The binder covers a largely nonpolar stretch of the biotinyl-binding domain of acetyl-CoA carboxylase from Saccharomyces cerevisiae. Short strands and loops present methionines and prolines here, with polar and charged residues around the rim.

Target sequence: LEVENDPTQLRTPSPGKLVKFLVENGEHIIKGQPYAEIEVMKMQMPLVSQENGIVQLLKQPGSTIVAGDIMAIMT

The starting design is a 76-residue minibinder that lays two helices across this surface.

Starting sequence: SEEDRRMARLVLRIMEIVQRSFRREFGALIEAIQEADEKGELSDEELAEKRRQMKDMFMGYQALMAALAELLHRFQ

All structures and outcomes here are model predictions, and none has been checked by experiment. Each variant is built on, and compared with, the parent sequence, meaning the best design up to that point. Changes always refer to the binder.

## Variant 1: E16F+Q19H+R51W+M54W

In the binder's first helix, Glu16 has no steady partner and Gln19 hydrogen-bonds to the backbone of target Glu4. In the second, Arg51 and Met54 both meet target Met41 and Met43. In what direction, if any, would E16F+Q19H+R51W+M54W move binding?

Prediction: Sharply downward.

The binder can no longer be placed reliably on the target, so there are no new contacts to interpret. Two tryptophans may crowd the target's methionines, but no single change can be blamed.

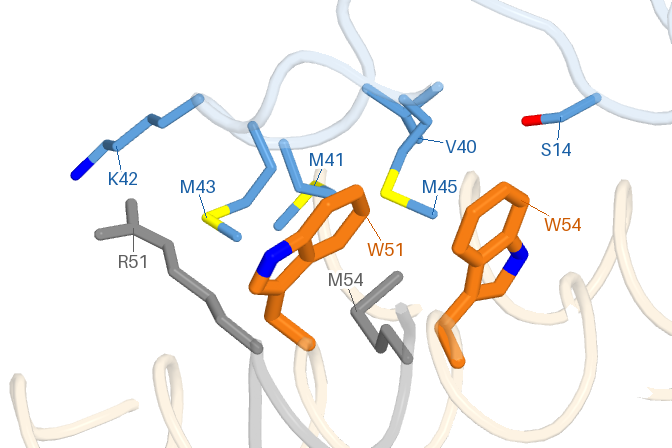
R51W+M54W near target Met41 and Met43, with old side chains in gray, new ones in orange and target residues in blue. In every panel, a dashed line is a polar contact in that particular model; the discussion ignores those that don't recur across predictions.

## Variant 2: K55W

Lys55, on the binder's second helix, only grazes target Met43, Gln44 and Met45. Would K55W compromise the binder's hold?

Prediction: Unlikely; the hold probably stays the same.

Tryptophan rests against target Met45 and Pro46, while binder Ile33 and Gln34 lose touch with target Met41. The gains and losses may cancel.

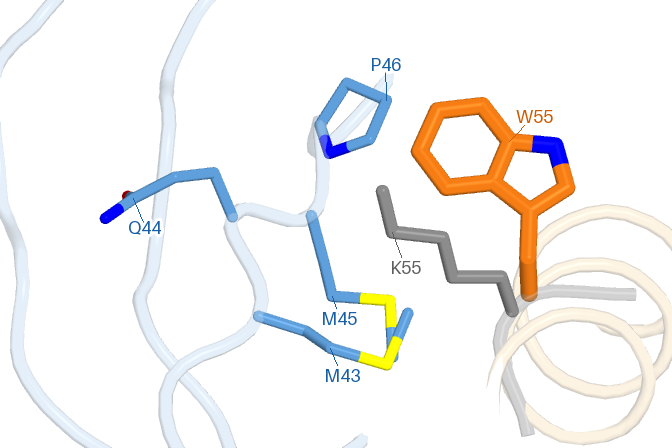
K55W beside target Met43, Gln44, Met45 and Pro46.

## Variant 3: Q19R+I30L+Y61H+E70A

Binder Gln19 bonds to the backbone of target Glu4, and Ile30 lies against target Pro15, Val40 and Met41. Binder Tyr61 touches target Pro13, and Glu70 skims target Lys31. Is Q19R+I30L+Y61H+E70A worse at binding than the parent sequence?

Prediction: No, they're comparable.

Arg19 adds a salt bridge to target Glu4 and a hydrogen bond to Asn5. Leu30 gives up target Pro15, while His61 and Ala70 keep the old neighbors. Any benefit from the arginine could be masked by the other changes.

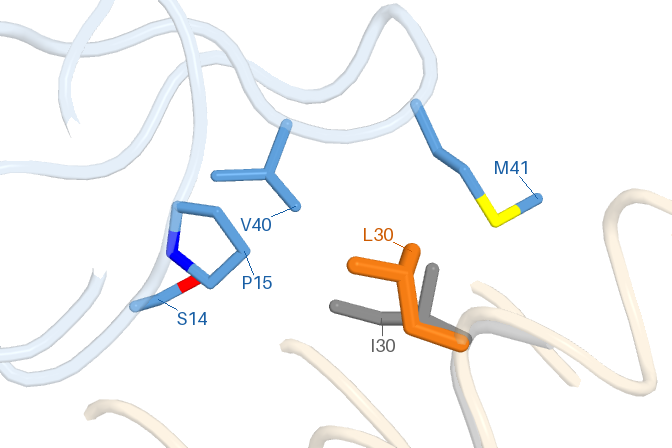
I30L beside target Pro15, Val40 and Met41.

## Variant 4: F58L

Phe58, midway along the binder's second helix, nestles among target Pro13, Ser14, Ile38, Met45 and Leu47. What happens to binding in the F58L variant?

Prediction: It likely goes down.

Leucine reaches only Pro13 and Met45 of that group. It is still hydrophobic, but apparently too small to fill the space the aromatic ring occupies.

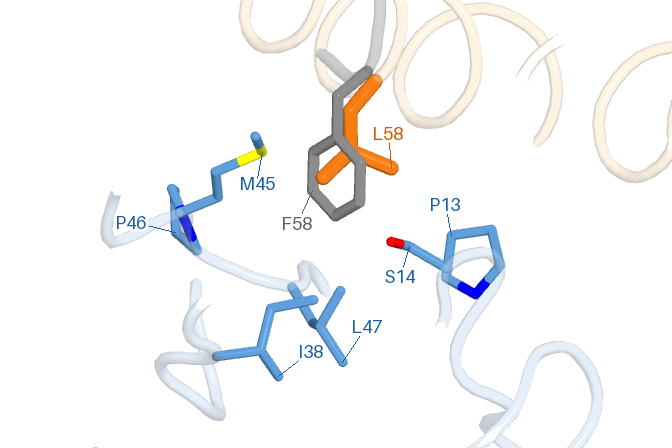
F58L among target Pro13, Ser14, Ile38, Met45 and Leu47.

## Variant 5: E16L

Glu16, on the binder's first helix, makes no lasting contact with the target. Does the E16L variant hold on more tightly?

Prediction: Seemingly not; its grip stays similar.

Leucine finds target Leu1. A nonpolar contact at the very end of a chain, which is probably mobile, may be worth little.

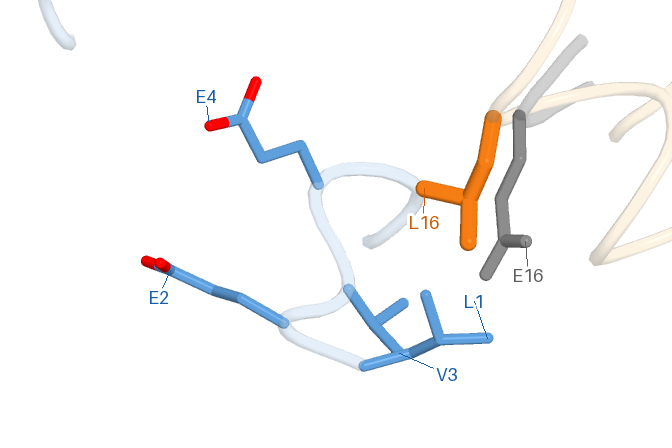
E16L near target Leu1, Glu2, Val3 and Glu4.

## Variant 6: M54Y+K55Y+M65W+H73K

Along the binder's second helix, Met54 touches target Met41 and Met43, Lys55 brushes the Met43 to Met45 strand, Met65 grazes target Gln50, and His73 hydrogen-bonds to target Glu51. Does M54Y+K55Y+M65W+H73K strengthen or weaken the complex?

Prediction: It does neither.

Tyr54 hydrogen-bonds to target Ser14, Tyr55 covers target Met45 and Pro46, and Trp65 meets target Asn5 and Gln50. Lys73 forms a salt bridge with target Glu51 but sits near the like charge of target Lys31. That repulsion, and lost contacts such as binder Phe22 with target Pro13, may offset the additions.

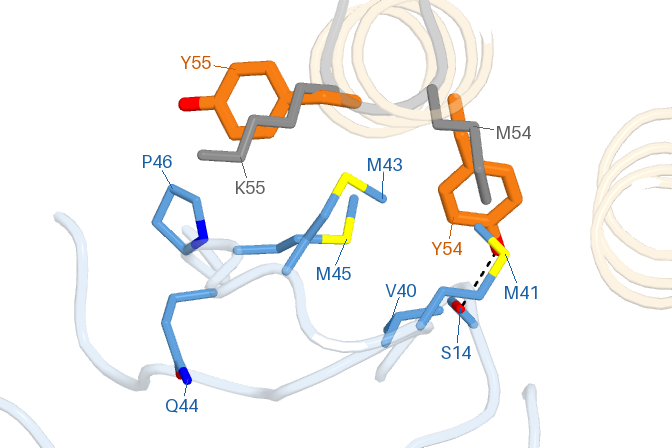
M54Y+K55Y beside target Ser14, Met41, Met43, Met45 and Pro46.

## Variant 7: K55L

Binder Lys55 sits at the fringe of target Met43, Gln44 and Met45. In what direction, if any, would K55L move binding?

Prediction: No direction; it stays put.

Leucine leans on target Met43 as binder Met54 loses that contact, which looks like an even trade. As with tryptophan, extra nonpolar surface here brings no predicted gain.

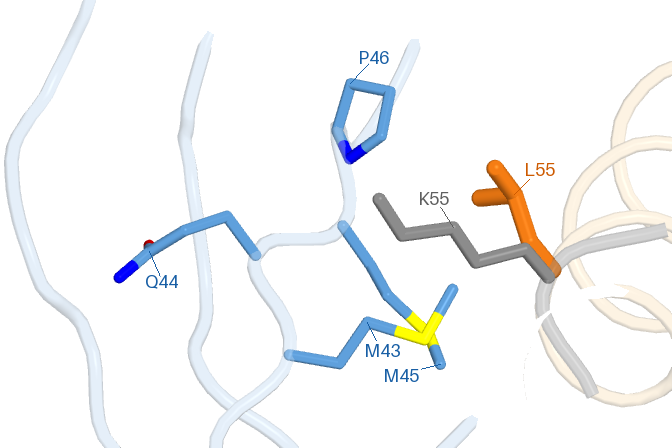
K55L next to target Met43, Gln44 and Met45.

## Variant 8: R51K

Arg51, early in the binder's second helix, hydrogen-bonds to the backbone of target Met41 and lies along Met43. Would R51K compromise the binder's hold?

Prediction: Unlikely; the hold would probably tighten.

Lysine keeps the positive charge and the same interactions. Elsewhere, binder Met15 gains contact with target Asn5, and binder Phe26 with target Met45. These also appear with the neutral E16L change, so the contacts don't readily explain the gain. R51K is carried forward into the parent sequence.

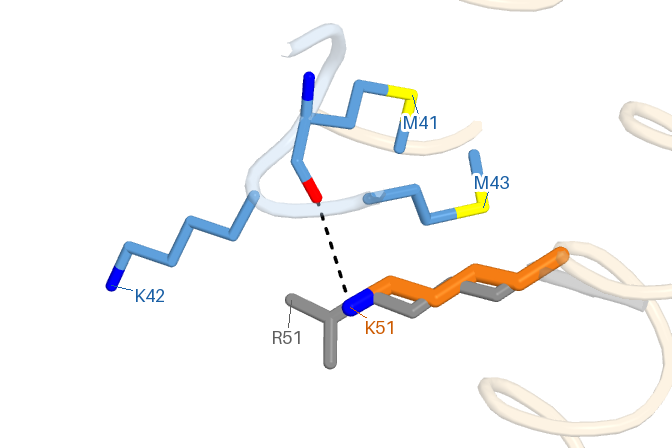
R51K beside target Met41, Lys42 and Met43.

## Variant 9: E16S+Q19R+M65R+A69V

In this parent sequence, Gln19 hydrogen-bonds to target Asn5, which Glu16 only brushes. Binder Met65 grazes target Asn5 and Gln50, and Ala69 touches target Pro7. Is E16S+Q19R+M65R+A69V worse at binding than the parent sequence?

Prediction: No, it's better.

Ser16 and Arg19 hydrogen-bond to target Asn5, and Arg19 forms salt bridges with target Glu2 and Glu4. Arg65 bonds to the target backbone at Glu4 and Asn5, while Val69 stays on target Pro7. Removing a negative charge and adding positive ones plausibly suits this acidic segment, though no change can be credited alone. All four join the parent sequence.

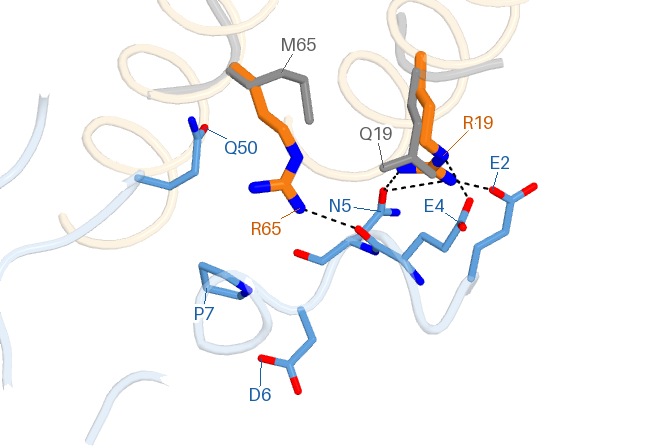
Q19R+M65R near target Glu2, Glu4, Asn5 and Gln50.

## Variant 10: I30Q

Ile30, on the binder's first helix, now rests only on target Met41. What happens to binding in the I30Q variant?

Prediction: It likely stays put.

Glutamine keeps that contact, presumably through the nonpolar stem of its side chain. The position does not seem to require a fully hydrophobic residue.

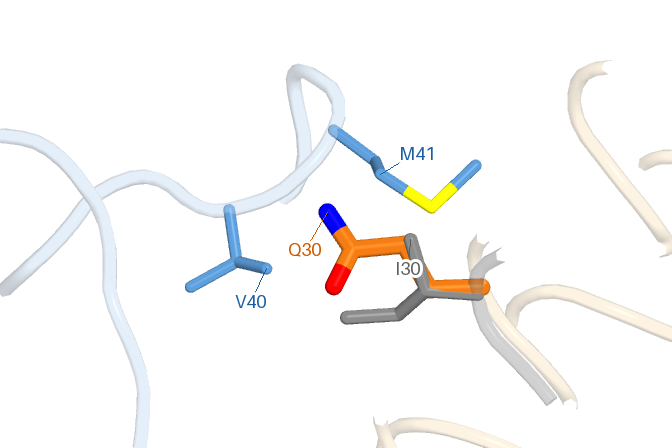
I30Q beside target Val40 and Met41.

## Variant 11: S16R+Q34M+M59H+R65Y

Binder Ser16 hydrogen-bonds to target Asn5, and Arg65 to the target backbone at Glu4 and Asn5. Binder Gln34 and Met59 touch target Met41 and Pro46, respectively. Does S16R+Q34M+M59H+R65Y hold on more tightly?

Prediction: Seemingly not; its grip loosens.

Arg16 and Tyr65 give up those hydrogen bonds, although the tyrosine still touches target Gln50. Met34 stays on target Met41, but His59 has no stable partner. The decline may come from the thinner network around target Asn5, the lost packing at Pro46, or both.

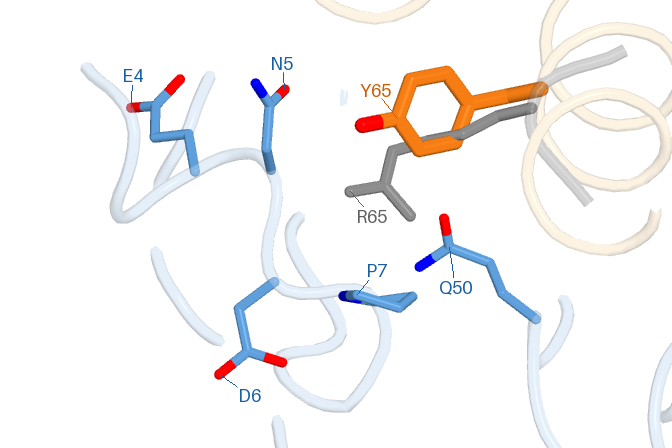
R65Y near target Glu4, Asn5 and Gln50.

## Variant 12: H73N

His73, near the end of the binder's second helix, hydrogen-bonds to target Glu51. Does H73N strengthen or weaken the complex?

Prediction: Neither.

The shorter asparagine hardly reaches the glutamate. This bond at the rim probably contributes little, perhaps because water can replace it.

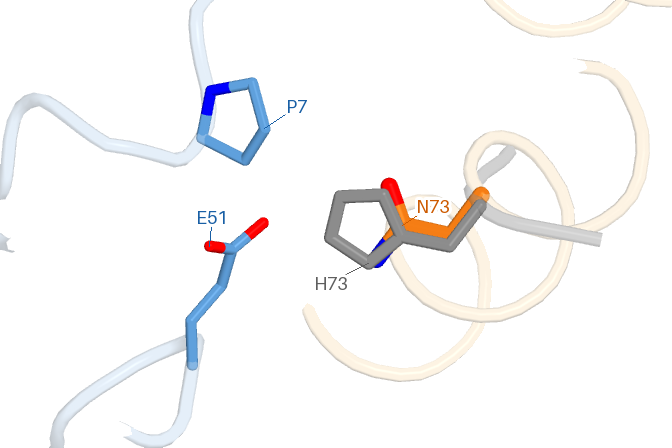
H73N with target Pro7 and Glu51.

## Variant 13: R23E

Arg23, on the binder's first helix, forms a salt bridge with target Glu4 and touches target Ala67. In what direction, if any, would R23E move binding?

Prediction: In neither direction; it holds about level.

Glutamate loses the salt bridge but keeps target Ala67 and adds Pro13. Binder Ser16 and Arg19 make new hydrogen bonds to target Glu4, which may compensate for the charge reversal.

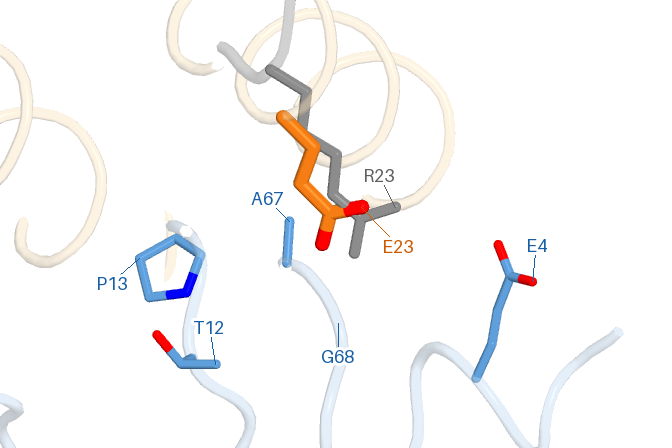
R23E near target Glu4, Pro13 and Ala67.

## Variant 14: R23Q

The parent sequence still has Arg23, paired with target Glu4 and resting on target Ala67. Would R23Q compromise the binder's hold?

Prediction: Yes, it likely would.

Glutamine keeps target Ala67, but the salt bridge goes, as does the bond from binder Ser16 to target Asn5. R23E shares these losses without a predicted penalty, so they cannot be the whole explanation. The difference may be that R23Q lacks the replacement contacts with target Pro13 and Glu4.

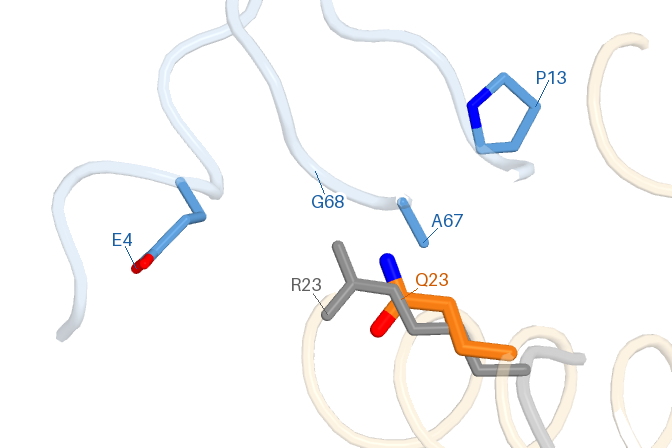
R23Q near target Glu4, Pro13 and Ala67.

## Variant 15: R65Q

Arg65, on the binder's second helix, hydrogen-bonds to the target backbone at Glu4 and Asn5 and lies against target Gln50. Is R65Q worse at binding than the parent sequence?

Prediction: No, the two are comparable.

Glutamine drops those bonds and only skims target Gln50, while binder Arg19 picks up the backbone of target Glu4. The bonds from Arg65 therefore look dispensable.

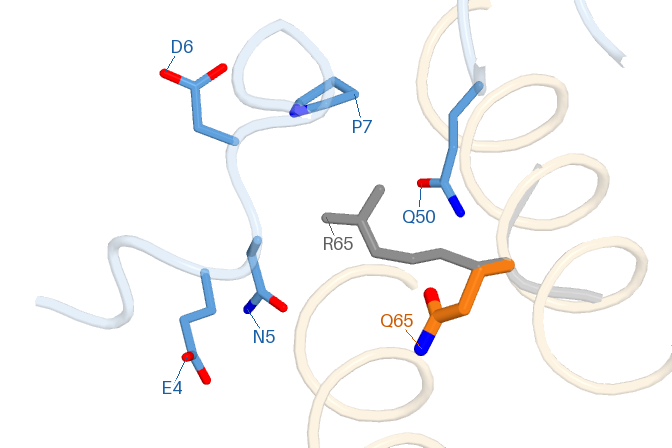
R65Q beside target Glu4, Asn5 and Gln50.

## Variant 16: R65E

Binder Arg65 spans the gap between target Gln50 and the backbone of Glu4 and Asn5. What happens to binding when R65E reverses its charge?

Prediction: It likely stays where it is.

Glutamate leaves the backbone and hydrogen-bonds to target Gln50, while binder Arg19 again takes up the backbone of target Glu4. Position 65 seems to accept positive, neutral and negative side chains alike.

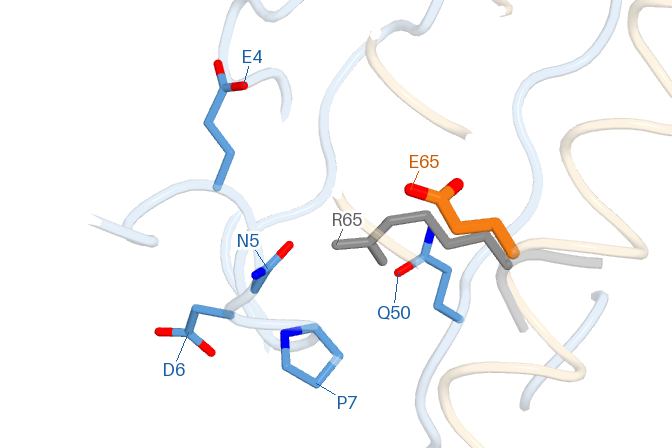
R65E beside target Glu4, Asn5 and Gln50.

## Variant 17: A66V

Ala66, on the binder's second helix, hydrogen-bonds through its backbone to target Gln50. Does the A66V variant hold on more tightly?

Prediction: Seemingly yes.

Valine replaces that bond with side-chain packing against target Gln50, which also gains binder Val69 as a neighbor and loses Arg65. The branched side chain probably fills space that alanine leaves open. A66V is carried forward.

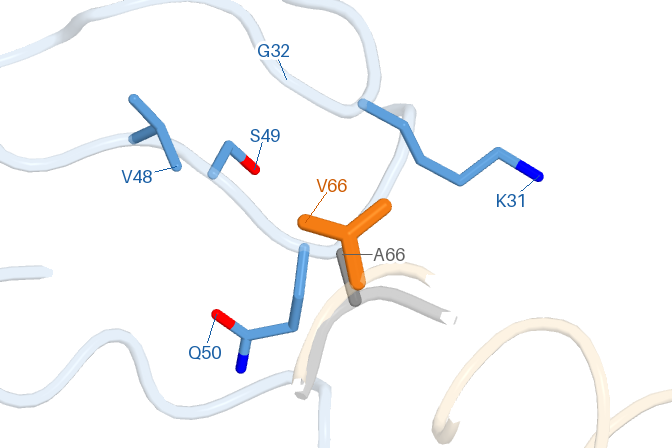
A66V near target Val48, Ser49 and Gln50.

## What the predictions favor

The best design overall carries E16S+Q19R+R51K+M65R+A66V+A69V. Its interface is modelled with confidence, and it is predicted to bind far better than the starting design.

Final sequence: SEEDRRMARLVLRIMSIVRRSFRREFGALIEAIQEADEKGELSDEELAEKKRQMKDMFMGYQALRVALVELLHRFQ

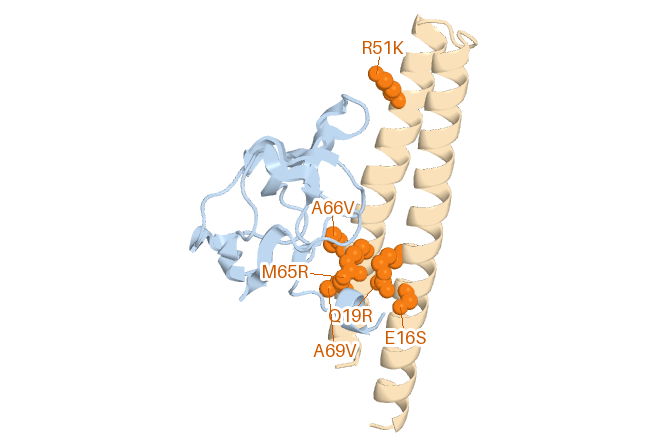
The whole final complex, with the target in pale blue, the binder in pale orange and side chains that differ from the start as orange spheres.

At the center, the predictions favor a large aromatic side chain at binder position 58, set among target Pro13, Ile38, Met45 and Leu47. Around it, binder Phe22 and Tyr61 cover target Pro13, Phe26 meets target Ser14, Met54 touches target Met41 and Met43, and Met59 rests on target Pro46. Binder Gln62 bonds to the target backbone at Pro46 and Val48. None of these surrounding residues is varied alone, so their importance is inferred from the structure.

Toward the edges, the predictions favor lysine over arginine at binder position 51, and valine over alanine at 66. Binder Ser16, Arg19 and Val69 belong to a favorable group of changes, offering hydrogen bonds and positive charge to target Glu4 and Asn5, and nonpolar packing to Pro7 and Gln50. Binder positions 30, 55, 65 and 73 tolerate each single change tried.

The predictions argue against shrinking binder Phe58 to leucine, placing glutamine at 23, and combining bulky replacements that include tryptophans at 51 and 54. They also disfavor giving up the hydrogen bonds around target Asn5 together with the packing at target Pro46.